# Side-chain substitutions in a minibinder against a BrnT family toxin

The target is a BrnT family toxin from an unclassified *Acidiphilium*.

Target sequence: MIFEWNEAKRERVLTERGIDFLDLAASLFDGRAVITMPSRRGDEERFITIGLIEGRSFALVWVRRDEAIRLITARRARDGEERTYRTVHG

Starting minibinder: KKLTKEELKEKFKKFIEKFKKRFSGDKINIDKLYFKIKITPYNPSSDTFVVIFTASFKTGDTVKGVAIAFNVDKNGEIDEKVFDKFEKLIKYLQ

Co-folded model of the target and the binder:
């Protein structure tokens, strides 16, 4: 799996939210149970991937590129997103 | 042959030095290209580590990052063909 990102954005998300979205992406795409939902705005098709890391739920926002996944941002999952995850994966 | 996390780190560190040579001598500014490796904690469910090779480089006023992440078992085998795509992406984003 190949990732790309803006480093200043990674640093901001890490500083403001305590989440390193590269580490999160590597964990969420390691074969563990996740859900991925599209999020369309205009011409850009975004995706939100929800998964559990050490009992806590996270949301990773990304877009598809030809050769990589572009990492946009990350946060804790919202209550509805966590419920959707648990419905699908128990 | 089973490798510890430390032996895997050393193996991939040597591979990074080899991989850097793919960027020497051309139009790529190697002084602005930084590599690092991270190995996640062992996952007993899959019997694997996740290895993350990161490249960071400056283009204009922006610092861009790219990484390749893959699962490895304790044998630590590297399929170097997956790095052809990674090399191409670094060169494209420069």
């Amino acid at each position: 799996m190949i990732f790309e990102w803006n480093e200043a954005k990674r640093e901001r998300v890490l500083t403001e939210r305590g989440i390193d979205f590269l580490d999160l992406a590597a964990s969420l795409f390691d074969g563990r149970a996740v859900i991925t939902m599209p999020s369309r705005r205009g011409d850009e098709e975004r995706f939100i991937t929800i998964g559990l890391i050490e009992g806590r739920s996270f949301a990773l926002v990304w877009v598809r590129r030809d050769e990589a996944i572009r990492l946009i941002t990350a946060r804790r999952a919202r209550d509805g997103e966590e419920r959707t995850y648990r419905t699908v994966h128990g | 042959k089973k490798l510890t996390k430390e032996e895997l780190k050393e193996k991939f560190k040597k591979f990074i030095e080899k991989f850097k040579k793919r960027f020497s001598g051309d139009k790529i500014n190697i002084d602005k290209l930084y590599f690092k490796i991270k190995i996640t904690p062992y996952n007993p469910s899959s019997d694997t580590f996740v290895v993350i090779f990161t490249a960071s480089f400056k283009t204009g006023d922006t610092v861009k990052g790219v990484a390749i992440a893959f699962n490895v078992d304790k044998n630590g085998e590297i399929d170097e063909k997956v790095f052809d795509k990674f090399e191409k992406l670094i060169k494209y984003l420069q």

All structures and binding outcomes described here come from prediction rather than experiment.

## V50D/I52L/L89V

This mutant is expected to be a much weaker binder than the starting design, which remains the parent. In the parent, Ile52 on strand 2 rests against the target's Leu22 and Ala26, Val50 grazes its Ala26 and Asp30, and Leu89 on helix 2 makes only glancing contact. The mutant cannot be placed reliably. Repulsion between the new aspartate and target Asp30 is one possible cause.

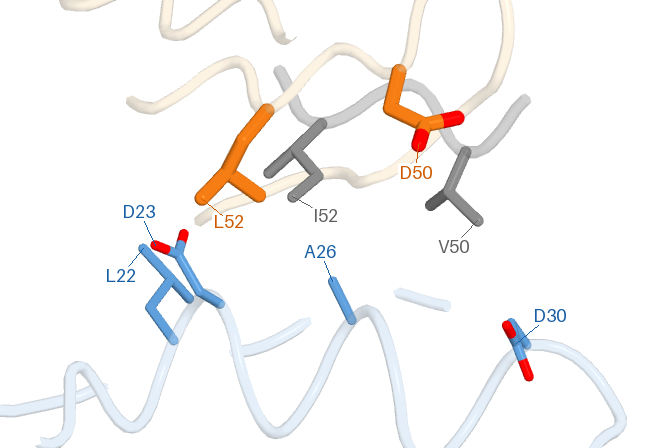
I52L and V50D near target Leu22, Asp23, Ala26 and Asp30, with old side chains in gray, new ones in orange and target residues in blue. Only one of the repeated predictions is pictured each time, with dashes for its possible hydrogen bonds; the text goes by what most predictions agree on, which may be fewer bonds.

## K64E/V66H/A67Y

A far weaker binder is expected here, and no dependable complex emerges. All three substitutions lie on strand 3, which pairs with the target's N-terminal strand. The parent's Lys64 skims target Trp5 and Val66 meets target Glu4, while Ala67 makes a backbone hydrogen bond to target Phe3 and nestles against Trp5 and Leu22. Tyrosine may be too large for that space.

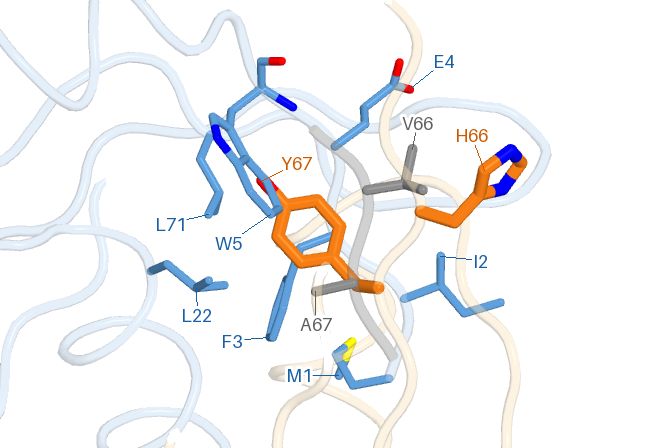
A67Y and V66H laid onto the parent's pose, with target Met1 to Trp5, Leu22 and Leu71.

## F53L/I68L

Although both positions stay hydrophobic, the mutant is expected to be a much weaker binder. The parent's Ile68, on strand 3, lies against target Ile2, whereas Phe53, on strand 2, has no lasting contact with the target. The mutant's placement is uncertain, and the original contacts do not explain so large a loss.

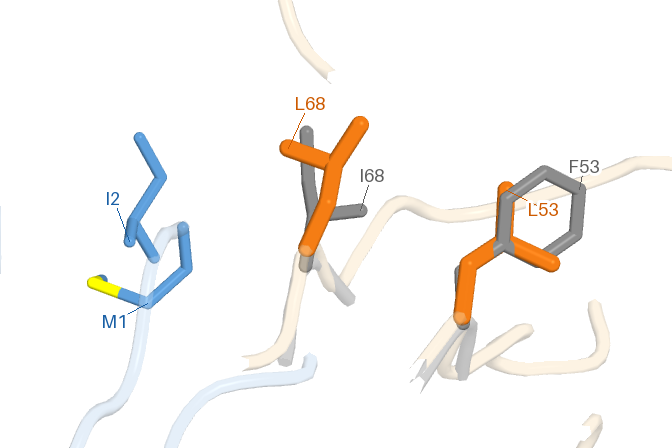
I68L and F53L, shown with target Met1 and Ile2.

## V50K/A67Y/F86Y

Again the expectation is a far weaker binder, without a trustworthy binding mode. Position 50 acquires a positive charge, and Phe86, on helix 2 against target Ile2, acquires a hydroxyl. The recurrence of Tyr67 in a heavy loss suggests crowding at target Trp5 and Leu22, though it is not tested alone.

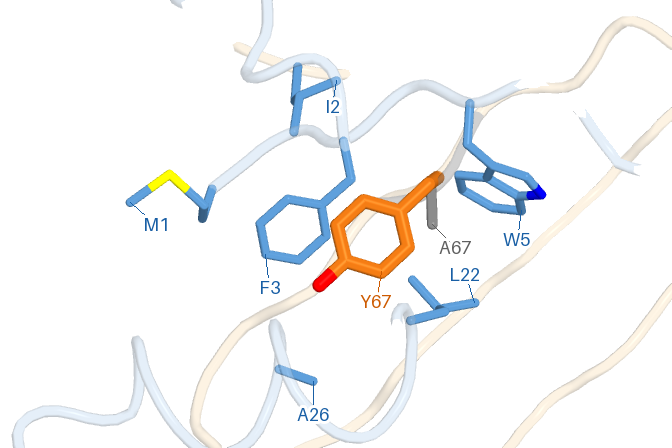
A67Y laid onto the parent's pose, among target Met1, Ile2, Phe3, Trp5, Leu22 and Ala26.

## I52L/L89D

This mutant is expected to bind about as well as the parent, which is retained. The binder shifts: Leu52 meets target Asp23 instead of Leu22 and Ala26, and Asp89 leans on target Ile2. Binder Thr54 moves from target Trp5 to Leu22, Val63 loses target Glu7, and Lys36 pairs with target Asp20 while approaching the like-charged Arg10. Gains and losses appear to cancel.

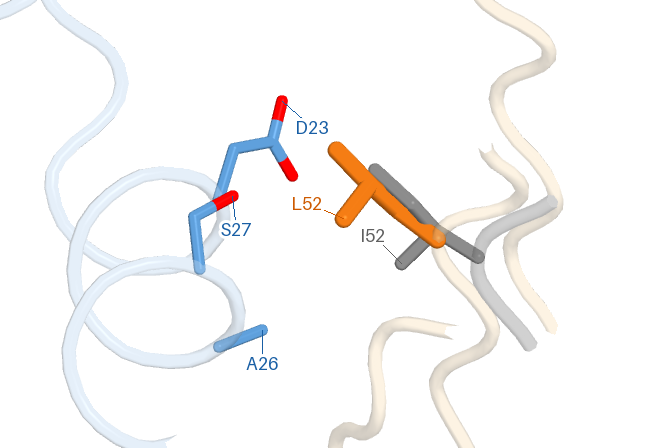
I52L beside target Asp23, Ala26 and Ser27, with the parent laid onto the new pose.

## K32E/V63S/A67G

A weaker binder is expected from this combination. Binder loop position 32 stays clear of the target, and Ser63 preserves the valine's backbone hydrogen bond and packing with target Glu7. Gly67 still bonds to the backbone of target Phe3 but no longer touches Trp5 or Leu22. The missing methyl group is the likeliest cause, suggesting that this site needs some filling.

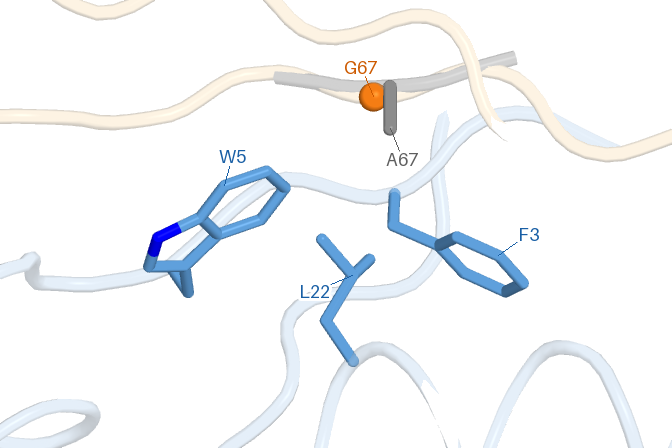
A67G with target Phe3, Trp5 and Leu22.

## A67L/A69F

The mutant is expected to be a much weaker binder, and its position on the target is unresolved. In the parent, Ala69 continues the strand pairing by bonding to the backbone of target Met1, with its methyl against Phe3. Both alanines are enlarged at once, so the effects cannot be separated, but crowding by Leu67 would fit the tyrosine results.

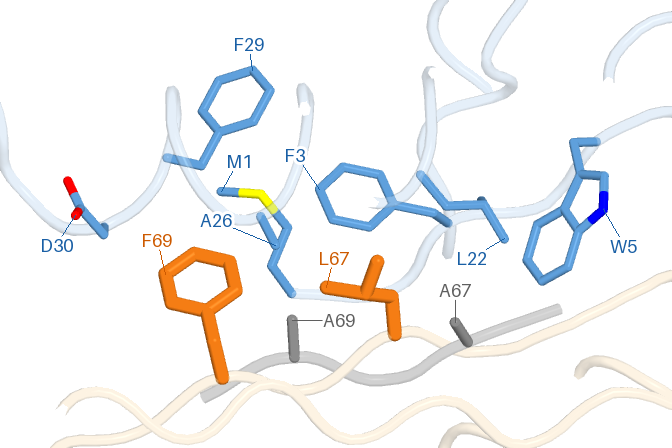
A67L and A69F among target Met1, Phe3, Trp5, Leu22, Ala26, Phe29 and Asp30.

## N71S/K85M

These substitutions are expected to give a weaker binder. On strand 3, Asn71 hydrogen-bonds to the backbone of target Asp30, which the shorter serine only brushes. On helix 2, Lys85 lies against target Ile2 and forms a salt bridge with Glu67; uncharged methionine meets Met1 instead. Binder Ile68 also loses target Ile2. A new hydrogen bond from binder Asn43 to Asp30 apparently cannot compensate.

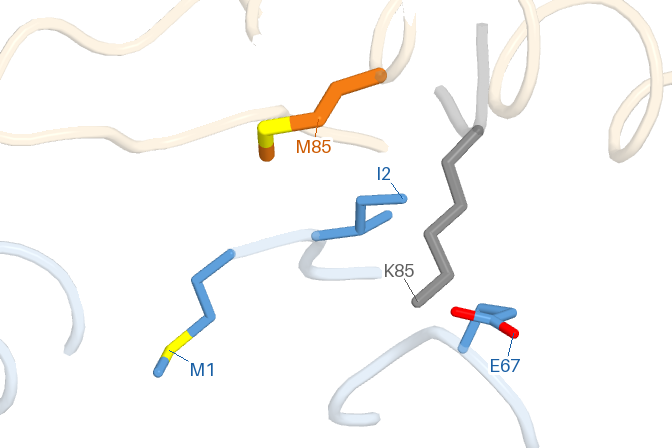
K85M near target Met1, Ile2 and Glu67.

## N43S/S56T

This mutant is expected to be a much stronger binder and becomes the parent. Loop residue 43 gives up a faint contact with target Asp30, and its neighbor Tyr42 settles against that residue. Thr56 just reaches target Trp5 and Glu7, while binder Ala69 loses target Phe3. Threonine's branched side chain may steady strand 2, but these modest changes do not account for the size of the gain.

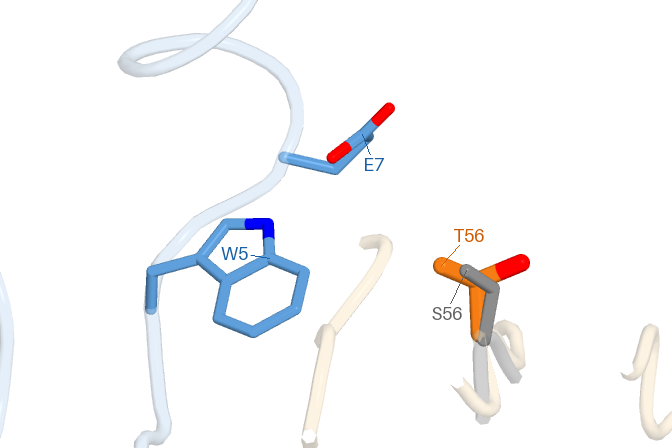
S56T beside target Trp5 and Glu7.

## K38L/V63I/F86H

Against the new parent, a far weaker binder is expected. Leu38, on strand 1, touches target Asp23 but cannot reproduce the lysine's salt bridge. Ile63 keeps the valine's contacts with target Glu7, and His86 loses a slight contact with target Ile2. Binder Lys36 picks up target Asp20 and Asp23, but Tyr42 leaves target Asp30. The altered charge pairing and loop packing may both contribute.

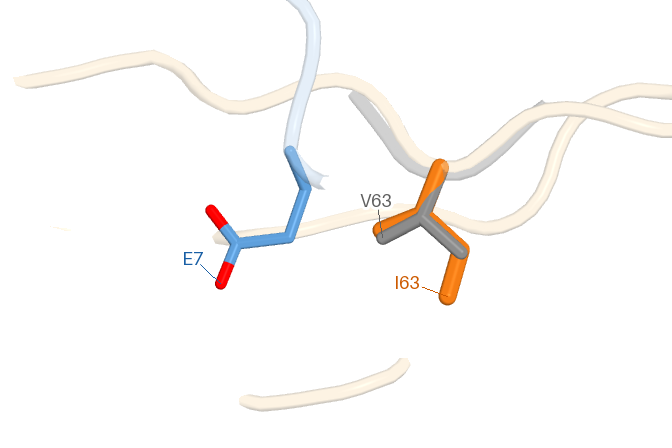
V63I next to target Glu7.

## A69M/N71F

The mutant is expected to be a stronger binder, and both substitutions are carried forward. Met69 keeps the backbone bond to target Met1 and extends to Phe3, Ala26 and Phe29, a nonpolar patch that plausibly suits a long, flexible side chain. Phe71 rests on target Asp30, which the asparagine only skimmed in the parent. Binder Lys36 takes over the Asp23 salt bridge, while Lys38 and Thr40 hydrogen-bond to target Ser27 and Asp30, respectively.

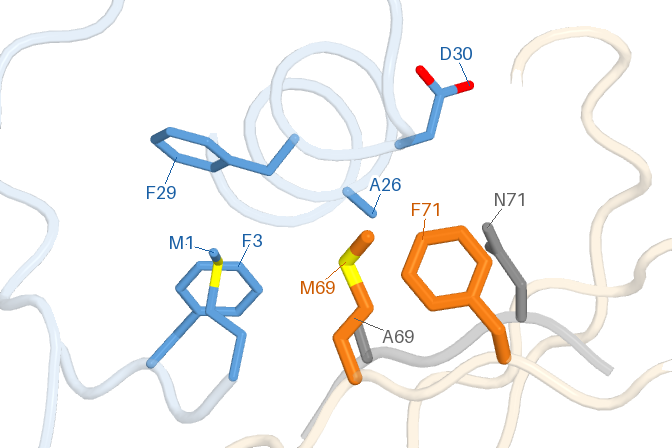
A69M and N71F with target Met1, Phe3, Ala26, Phe29 and Asp30.

## K14E/P44F/I68L

Binding is expected to be essentially unchanged, so the parent stays. Binder positions 14, on helix 1, and 44, in a loop, engage the target neither before nor after. Leu68 covers target Ile2 as isoleucine does. Its tolerance here suggests that the loss with F53L/I68L depended on the combination or on the earlier background.

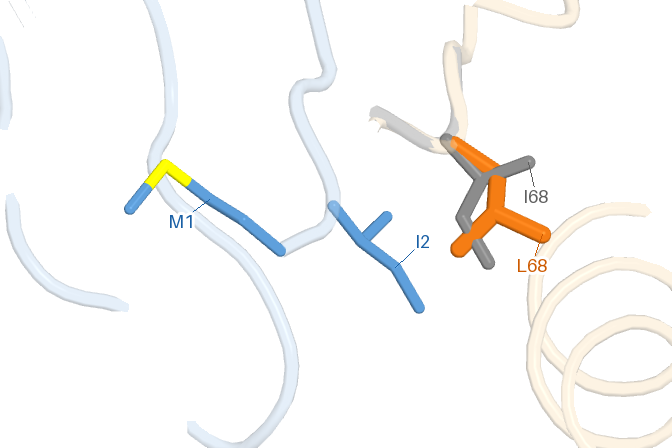
I68L beside target Met1 and Ile2.

## V50N/T54S

Here the design is expected to become a weaker binder. Asn50 trades the valine's light touch on target Asp30 for a hydrogen bond to the backbone of Ala26, and binder Thr40 loses its packing on Asp30. On strand 2, Thr54 presses against target Trp5, whereas serine, a methyl group smaller, merely grazes Leu22. Uncovering the tryptophan may be the main cost.

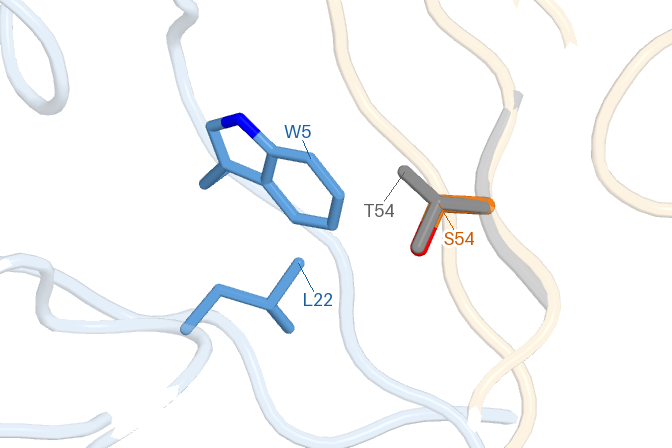
T54S with target Trp5 and Leu22.

## V50N/E77V

This mutant is expected to be neither a stronger nor a weaker binder, and it is not kept. Asn50 again bonds to the backbone of target Ala26 as Thr40 loses its packing on target Asp30; binder loop position 77 stays off the interface. The comparison points to T54S as the cause of the preceding loss, provided E77V is itself neutral.

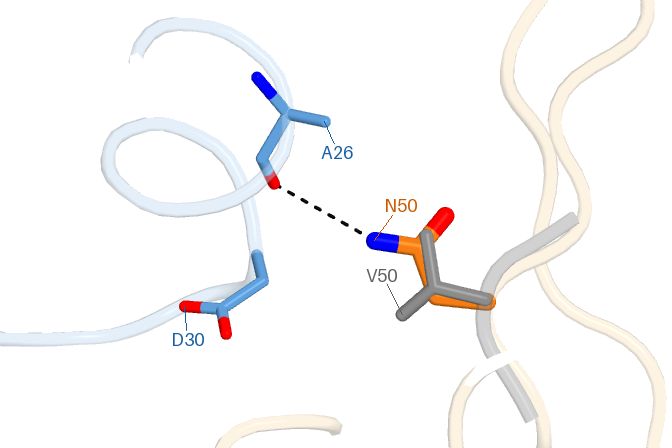
V50N near target Ala26 and Asp30.

## Y42R/G65R

A much weaker binder is expected. The parent's Tyr42 lies across target Asp30, Gly31 and Arg32, whereas arginine offers only a hydrogen bond to the Asp30 backbone. On strand 3, Arg65 presses on target Trp5 and Glu7 but loses the glycine's backbone bond to Trp5. A bulky side chain may pry the paired strands apart, and the lost aromatic packing could add to the cost.

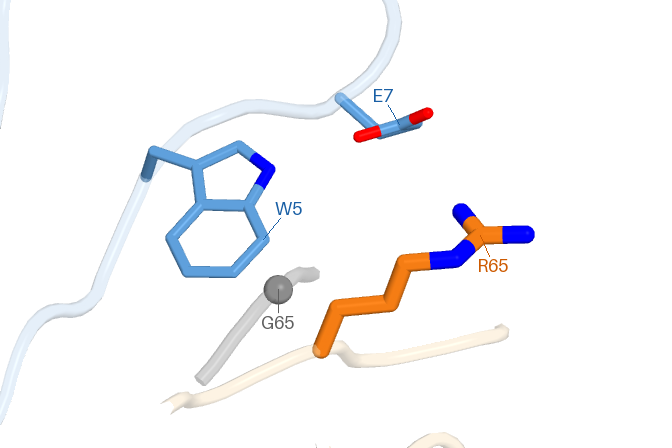
G65R beside target Trp5 and Glu7.

## P44F/F53L/V63S

This mutant is expected to be a stronger binder and replaces the parent. Unlike the proline, Phe44 reaches target Gly31 and Arg32, and nearby Tyr42 adds a hydrogen bond to the backbone of target Asp30. Leu53 makes no contact, and Ser63 maintains the interactions with target Glu7. Binder Lys38 reclaims target Asp23 from Lys36. Better loop packing is a plausible explanation, but it depends on context, since Phe44 does not engage in K14E/P44F/I68L.

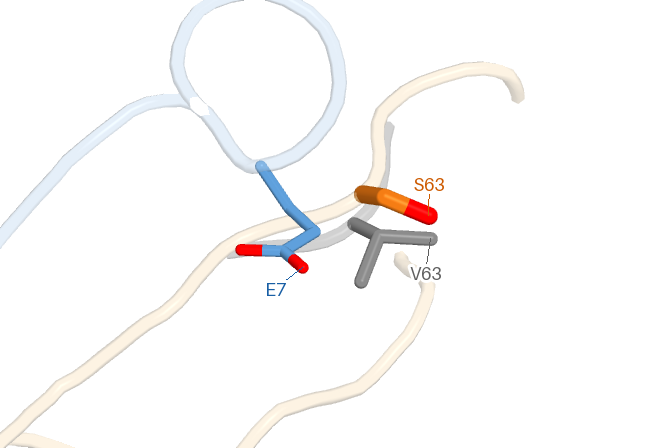
V63S next to target Glu7.

## K64N/V66W/A67L

The expected result is a far weaker binder, with no credible docking arrangement. The parent's Lys64 and Val66 only skim the target's N-terminal segment, while Ala67 fits against its Trp5 and Leu22. Tryptophan may add strain at position 66, but the loss matches every other mutant that enlarges residue 67.

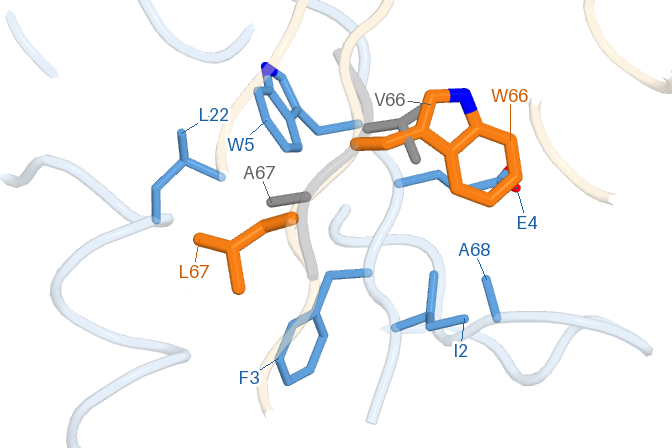
A67L and V66W with target Ile2 to Trp5, Leu22 and Ala68.

## K13E/V50N

This pair is expected to make a weaker binder. Position 13, on helix 1, stays away from the target. Val50 has no persistent contact in this parent, and Asn50 only brushes target Ala26 and Asp30, without its earlier hydrogen bond. Binder Ala67 loses target Leu22 and Leu93 loses target Glu4, perhaps outweighing a new salt bridge from Lys58 to target Glu11.

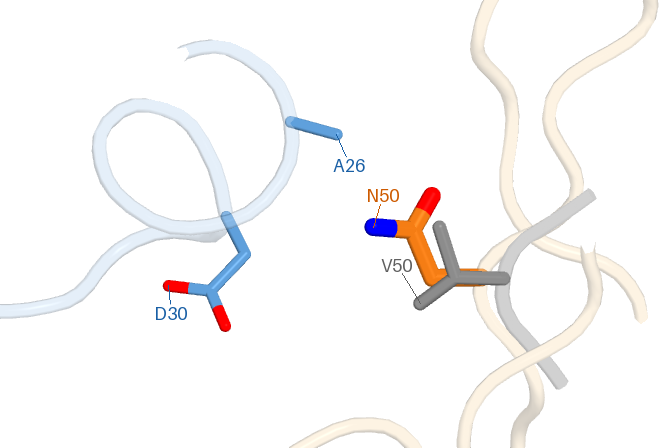
V50N with target Ala26 and Asp30.

## What the target asks of a binder

The best design is the P44F/F53L/V63S mutant, which also inherits N43S/S56T and A69M/N71F. Its interface is modelled with confidence, and it is expected to be a much stronger binder than the starting design.

Final sequence: KKLTKEELKEKFKKFIEKFKKRFSGDKINIDKLYFKIKITPYSFSSDTFVVILTATFKTGDTSKGVAIMFFVDKNGEIDEKVFDKFEKLIKYLQ

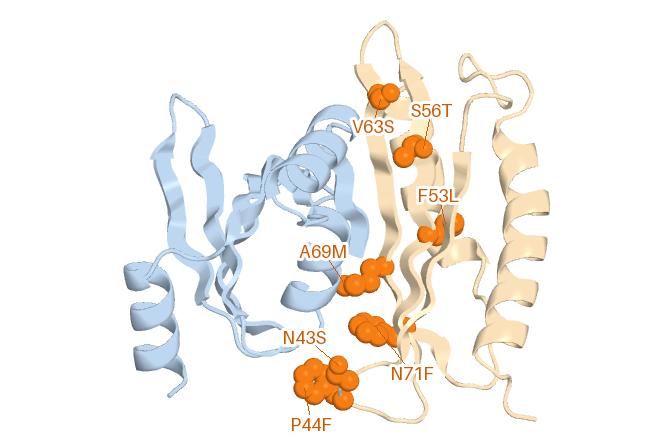
The final complex, with the target in pale blue, the binder in pale orange and side chains that differ from the start as orange spheres.

The predictions favor a binder strand whose residues 63, 65, 67 and 69 pair through the backbone with target Glu7, Trp5, Phe3 and Met1, respectively. Position 63 accepts valine or serine, 65 is best left as glycine, and 67 as alanine. Position 68 suits an aliphatic side chain against target Ile2, and 69 has room for methionine across target Phe3, Ala26 and Phe29.

Around this strand, the models favor Thr54 against target Trp5, Ile52 against Ala26, and aromatic residues at 42 and 44 over the target's Asp30 to Arg32 loop. Lysines at 38 and 85 complement target Asp23 and Glu67. Ser43, Thr56 and Phe71 accompany predicted gains, although none is tested alone.

The substitutions to avoid, judging from combined mutants, are those that add bulk at 65 or 67, remove methyl groups at 54 or 67, put a charge at 50, or give up Tyr42 or either salt-bridging lysine.